Mutating a nanobody against an EthD domain-containing protein

The target is an EthD domain-containing protein from Pseudomonadota.

Target sequence: MYFIVSYRRAPGMRFDSRYYVEQHIPLVEKTWKPFGLDYIDAFFPSREDSDVIVVAMCRFKDRAALDAALAAEETAIIMADIEKYTDGEPDRHVTEVFQLSR

Starting nanobody, numbered sequentially along the chain: QVQLQESGGGLVQPGGSLRLSCAASGSISSFYWMGWYRQPPGKQREWVATIFSDGKPGYADSVKGRFAISRDNAKNTVYLQMNDLKPEDTAVYYCNAMSDDGGSWGQGTQVTVSS

This is the structural model for those sequences.
Amino acid sequence: MYFIVSYRRAPGMRFDSRYYVEQHIPLVEKTWKPFGLDYIDAFFPSREDSDVIVVAMCRFKDRAALDAALAAEETAIIMADIEKYTDGEPDRHVTEVFQLSR
Amino acid sequence: QVQLQESGGGLVQPGGSLRLSCAASGSISSFYWMGWYRQPPGKQREWVATIFSDGKPGYADSVKGRFAISRDNAKNTVYLQMNDLKPEDTAVYYCNAMSDDGGSWGQGTQVTVSS
Repeated sequence: MYFIVSYRRAPGMRFDSRYYVEQHIPLVEKTWKPFGLDYIDAFFPSREDSDVIVVAMCRFKDRAALDAALAAEETAIIMADIEKYTDGEPDRHVTEVFQLSR
Repeated sequence: QVQLQESGGGLVQPGGSLRLSCAASGSISSFYWMGWYRQPPGKQREWVATIFSDGKPGYADSVKGRFAISRDNAKNTVYLQMNDLKPEDTAVYYCNAMSDDGGSWGQGTQVTVSS
């Protein structure tokens, strides 16, 4: 199961990519690890003229782990940190993983 | 997508109270969370409060002890009770929710605290 968060460029939008990678993502890992978070991959576009700033893919071991993390009051720690790196609105998605060998 | 509609904003004197409402177009009993953000004039949007699916709240430090978030599942509505209002609480307040369908935002309601 993946929880996907993305940010798109907008006129005048601030996004501190260094803070995001060095501070925010480690905070998310620490906060959600007890809920069965496996890992987070952050994908930055290979081209600088992309509409996308970043896509983060948060891998949870199963649906129950993802549901618990999103519903947990500890997630408020993550919410409080967003303003430190951006004034933009994240797009958030709960997604299924299709696995051919499973 | 769930539609969110805020109401209850207005002009109030310092020390006064307001109650904001956020009505959802569908059942909120299955939402991961609902909450409030605000954008003060000329400043960045900031998190205010969230109520999680088990009814437990989270608050930003700047509003703890003055604001209370609650939900009424029968009315599909989340409330923000704002007490002891200060001029720095002046902002557009936005309702926000997260469900299996993704994140949703309301259009905002103006709160003005003026001496």

All structures and binding effects described here are computed predictions, not measurements.

Trial 1 evaluates Y32V on the starting design, and the predicted effect on binding is strongly unfavorable. Y32, in CDR1, hydrogen-bonds to target D67 and packs against target D67, L70 and V94. With valine, the model cannot place the nanobody reliably. Valine is shorter and has no hydroxyl, so it probably cannot supply the reach or the hydrogen bond. The starting design remains the incumbent.

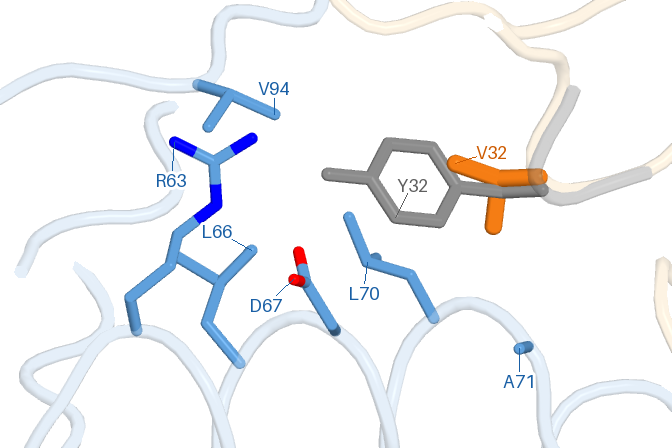
Y32V overlaid on the earlier pose near target D67, L70 and V94, with the old side chain gray, the new one orange and target residues blue. In every panel, a dashed line is a polar contact in that particular model; the text follows the consensus of the predictions, so the two can differ.

Trial 2 makes W33L/P57T, which is predicted to bind far worse than the incumbent. W33, in CDR1, rests against target M79 and R92, while P57, in CDR2, only grazes target E73. No dependable binding mode emerges. Losing the broad tryptophan ring is a plausible cause, but losing proline's rigidity could also matter. Both mutations are dropped.

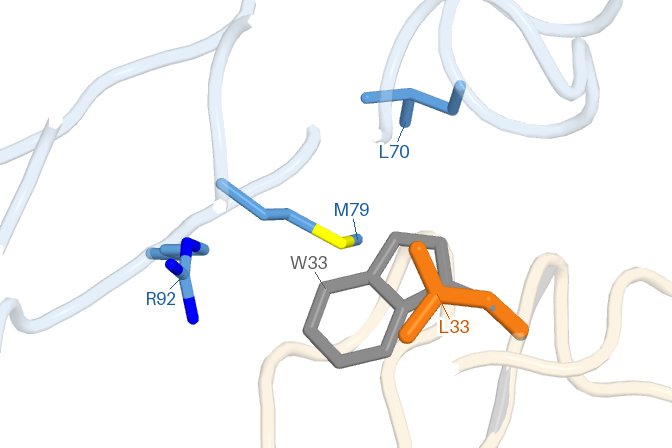
W33L overlaid on the earlier pose, with target L70, M79 and R92.

Trial 3, G102S, is flagged for a predicted affinity gain. In CDR3, the glycine brushes target R92, and the serine brushes both R92 and H93, too little to explain the result. Elsewhere, binder N96 gains a hydrogen bond to target R92 and Y32 shifts its packing from target V94 to A71, although binder D100 loses its salt bridge to target R63. Serine is less flexible than glycine and may help settle the loop. G102S joins the incumbent.

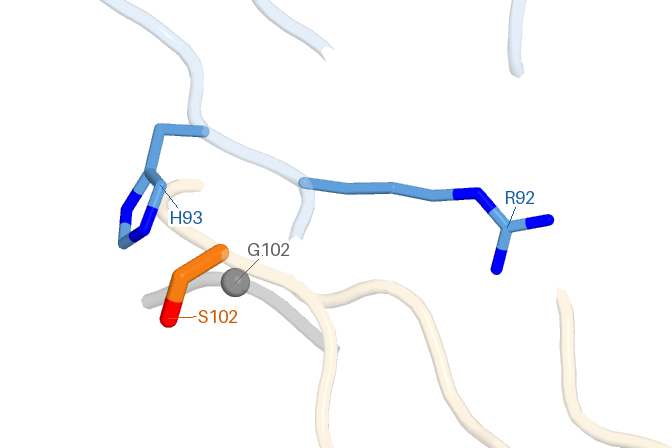
G102S beside target R92 and H93.

Trial 4 tests D101G, and the computed call is unfavorable. This CDR3 position forms a backbone-to-backbone hydrogen bond with V94 on a target strand, and glycine keeps it. Binder Y32 and the D100 backbone, however, lose hydrogen bonds to target R63, and N96 loses its bond to target R92, even as the D100 salt bridge returns. The aspartate may help organize the surrounding contacts, so it stays.

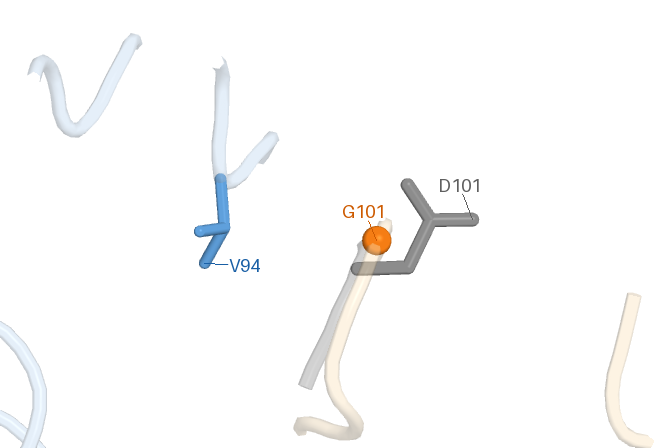
D101G beside target V94.

Trial 5 introduces D54K, which is predicted to bind better than the incumbent. The CDR2 aspartate has no lasting contact with the target. Lysine packs against target A71 and forms a backbone-to-backbone hydrogen bond with it, while binder K56 gains a backbone hydrogen bond to target E73. Replacing a negative charge near that glutamate with a positive one plausibly lets the loop sit closer. D54K is carried forward.

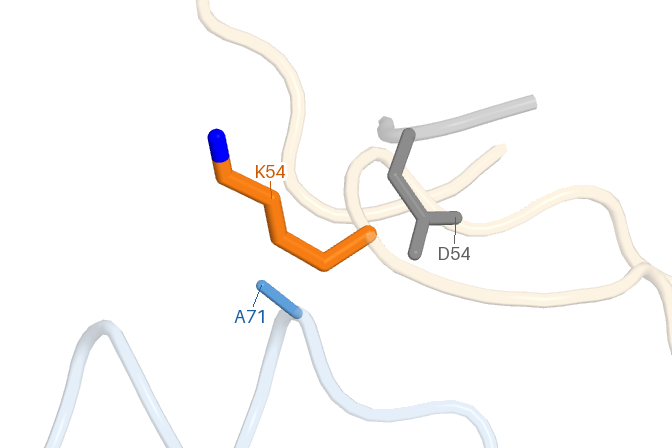
D54K beside target A71.

Trial 6, F52L/G103Q, is flagged for a large predicted affinity loss. F52, in CDR2, covers a largely helical patch made of target A71, A72, E73, T75, A76 and M79. G103, in CDR3, bonds backbone to backbone with target R92. The variant has no trustworthy pose, and this trial alone cannot say which mutation is responsible. The incumbent is unchanged.

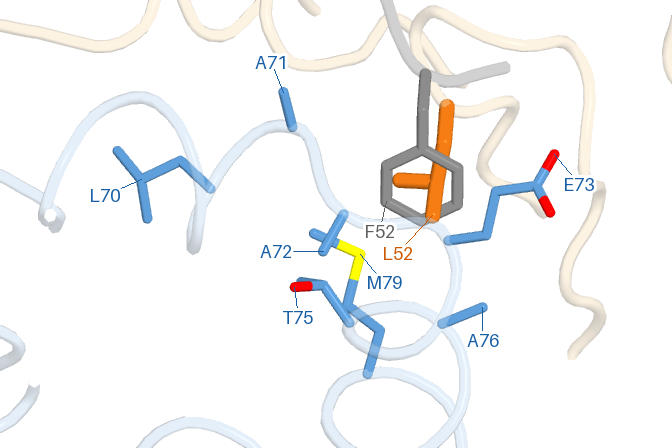
F52L with target L70 through E73, T75, A76 and M79.

Trial 7 evaluates F52L alone, and the prediction is strongly unfavorable. Again the model finds no convincing way to dock the nanobody, so F52L is enough to produce a loss like that of trial 6. Leucine is hydrophobic but smaller than phenylalanine and not flat, and in this background it may cover the alanine-rich patch too poorly. F52 is retained.

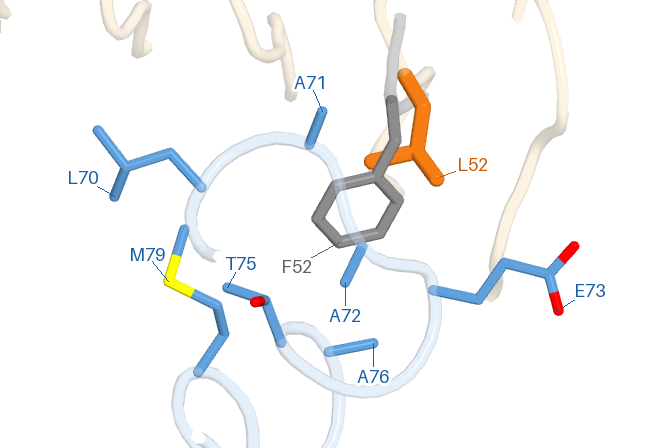
The single mutation F52L near target A71, T75, A76 and M79.

Trial 8 makes M98Y, which is predicted to bind worse than the incumbent. M98, in CDR3, packs against the target's strand residues F3 and R92. Tyrosine keeps both and adds target V94, but binder R45 loses its packing and salt bridge with target E89, and K54 loses its backbone bond to target A71. The rigid, bulkier ring may push the nanobody out of position, so an extra local contact comes at a cost elsewhere. M98 stays.

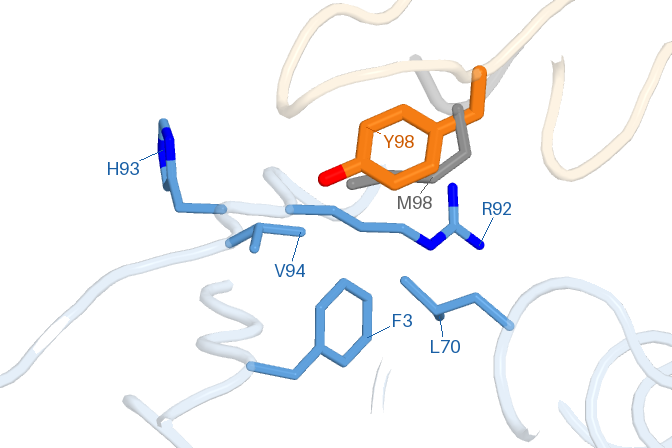
M98Y with target F3, L70, R92, H93 and V94.

Trial 9, F52Y/D101L, is flagged for a large computed affinity loss. It adds a hydroxyl to the ring lying on target A76 and M79, and removes the charge from the residue bonded to the backbone of target V94. The complex cannot be modelled with confidence. A buried hydroxyl could be costly, as could losing the aspartate, but the effects cannot be separated. Neither mutation is kept.

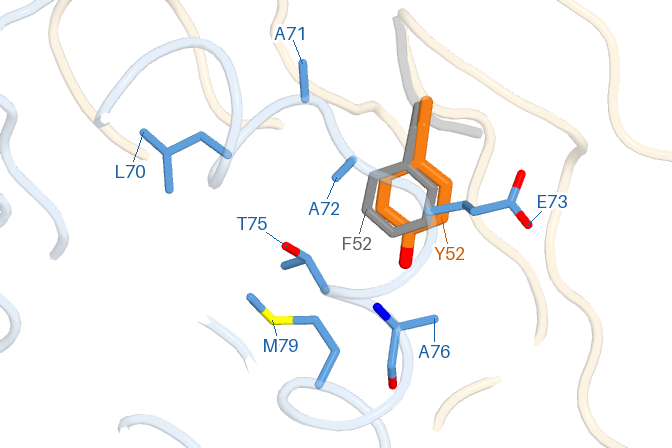
F52Y near target A71, E73, T75, A76 and M79.

Trial 10 evaluates G58V/G103Q, and the predicted effect is favorable. In CDR2, G58 hardly reaches target A76, whereas valine packs against target A76, M79 and A80, a nonpolar helix surface well suited to a small hydrophobic side chain. Q103 gives up glycine's backbone-to-backbone bond with target R92, but hydrogen-bonds to that arginine and to the backbone of target P90, and also packs along R92. Binder W33 and Y37 pick up contacts with target L70 and E89, respectively. Either mutation could account for the gain, and both join the incumbent.

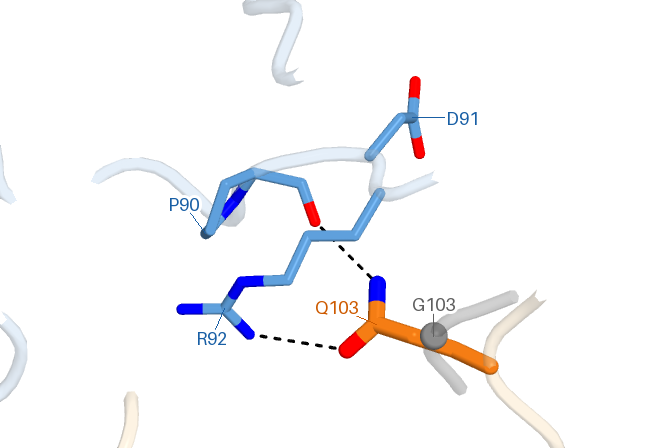
G103Q beside target P90, D91 and R92.

Trial 11 introduces T50W, which is expected to bind far worse than the incumbent. T50, in CDR2, touches target M79. Tryptophan keeps that contact and reaches target R92, but binder F52 loses its hold on M79. With binder W33 and V58 also gathered around this methionine, there is probably too little room for another large ring. T50 is retained.

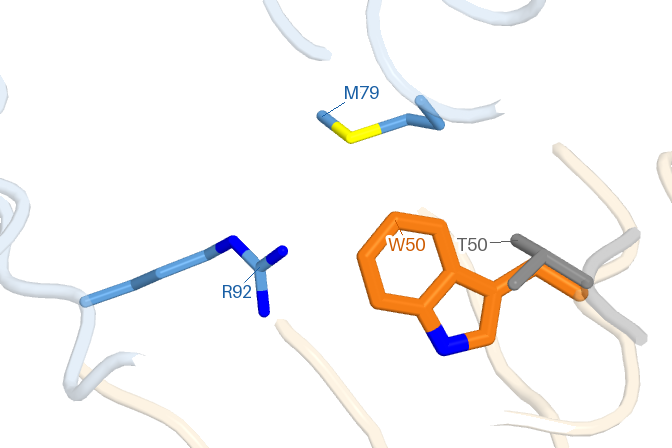
T50W with target M79 and R92.

Trial 12, D101W, is flagged for a large predicted affinity loss. In the current incumbent, D101 forms a salt bridge with target R63 and packs against target V94, in addition to its backbone bond. Tryptophan preserves only the backbone bond. Together with the glycine result, this suggests that the small acidic side chain matters and that bulk is no substitute. The aspartate stays.

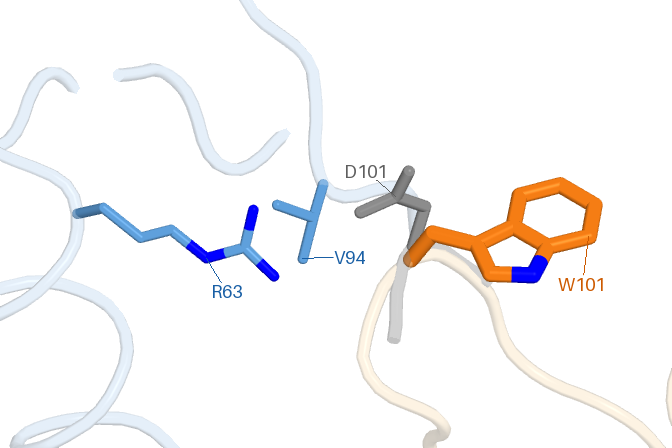
D101W with target R63 and V94.

Trial 13 tests F52W, and the computed call is strongly unfavorable. Tryptophan keeps phenylalanine's contacts with target T75, A76 and M79, adds A71 and hydrogen-bonds to the backbone of target L70. Meanwhile, binder K54 loses contact with target E73, and D101 stops packing against target V94. The larger ring may disturb the overall fit, though these contacts do not explain so large a drop. The incumbent stands.

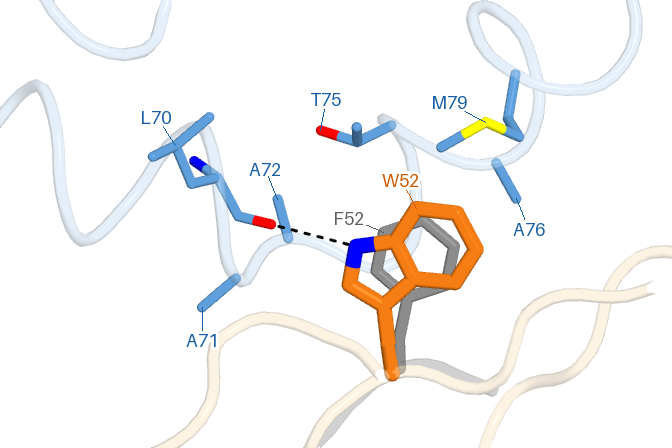
F52W with target L70, A71, A72, T75, A76 and M79.

Trial 14 makes Y32S/V58Q, which is predicted to bind far worse than the incumbent. Y32 now hydrogen-bonds to target R63 and D67 and packs against D67, L70 and A71. Serine has a hydroxyl but little reach, while glutamine puts a polar group where V58 meets target A76, M79 and A80. The nanobody has no reliable placement. That agrees with Y32V, although either mutation could be responsible, and both are discarded.

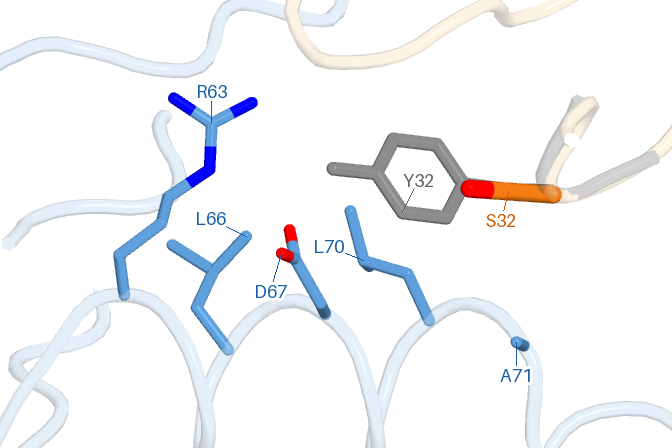
Y32S overlaid on the earlier pose, with target R63, L66, D67, L70 and A71.

Trial 15, F52L/M98L, is flagged as leaving predicted affinity about the same. L52 packs against target E73, T75, A76 and M79, and L98 settles on target F3, which methionine now only skims. Binder W33 gains contacts with target F3, T75 and the L70 backbone, while Y32 loses target A71 and K54 loses target E73. Leucine at 52 is therefore tolerated here, unlike in trial 7. The compensation could come from M98L or from the G58V/G103Q pair adopted since. With no predicted gain, the incumbent stays.

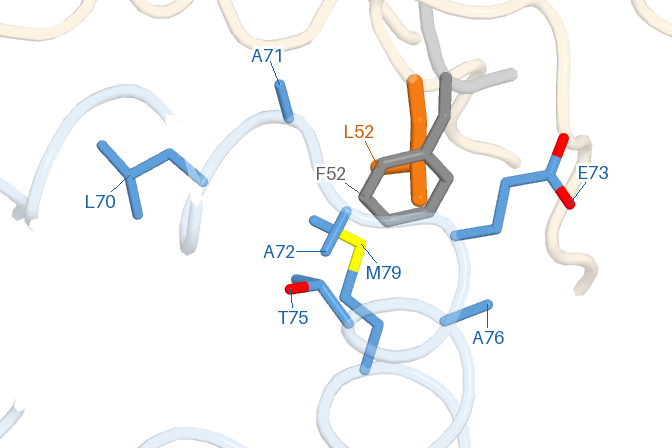
F52L near target L70, E73, T75, A76 and M79.

Trial 16 evaluates Q103I, and the prediction is unfavorable. Isoleucine still packs against target R92 but cannot make glutamine's hydrogen bonds to that residue and the target P90 backbone. Binder Q44 also loses contact with target M13. This edge of the target strand appears to reward a polar amide over packing alone, and Q103 is retained.

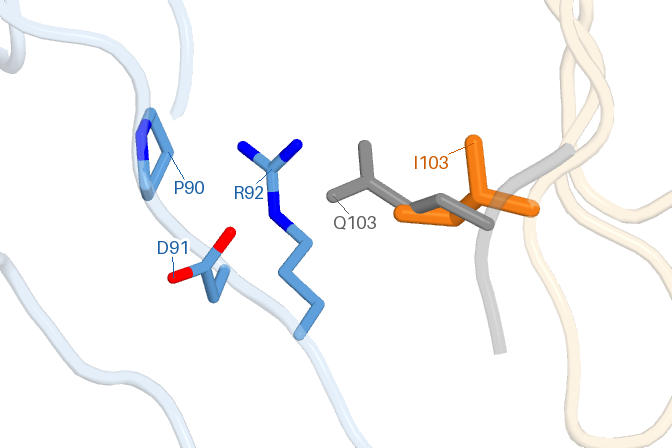
Q103I beside target P90, D91 and R92.

The best design overall carries D54K/G58V/G102S/G103Q. It has a confidently modelled interface and is predicted to bind far better than the starting nanobody.

Final sequence: QVQLQESGGGLVQPGGSLRLSCAASGSISSFYWMGWYRQPPGKQREWVATIFSKGKPVYADSVKGRFAISRDNAKNTVYLQMNDLKPEDTAVYYCNAMSDDSQSWGQGTQVTVSS

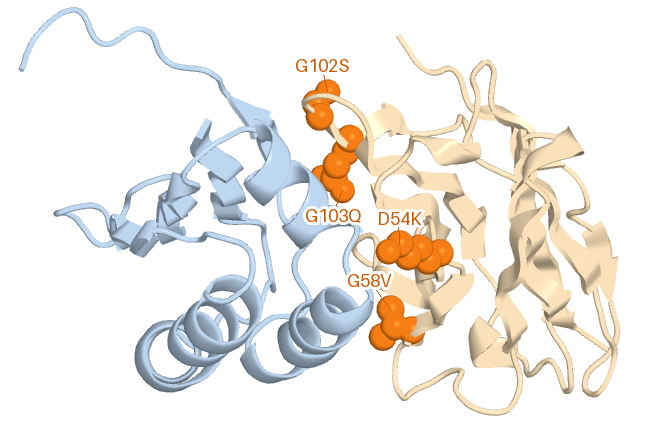
The final complex, with the target pale blue, the nanobody pale orange and the side chains that differ from the start as orange spheres.

Against this target, the predictions favor closely fitted, mostly hydrophobic cover for the helical surface around target L70, A76 and M79. On the binder, that means tryptophan at 33, a small residue such as threonine at 50, valine at 58 and phenylalanine at 52, where leucine is tolerated in only one of the combinations tried. The evidence for W33 and V58 comes from paired mutations and is less direct.

Around that patch, the predictions favor polar partners: tyrosine at binder position 32 for target R63 and D67, aspartate at 101 for target R63, and glutamine at 103 for target P90 and R92. Lysine is preferred to aspartate at 54, near target E73, and serine to glycine at 102. The binder's framework completes the modelled interface, with Y37, R45 and W105 meeting target E89, and Q44 meeting target D87. The predictions argue against shrinking Y32, removing the charge at 101 or the amide at 103, and adding bulk at 50, 52 or 98, even when the larger side chain touches more of the target.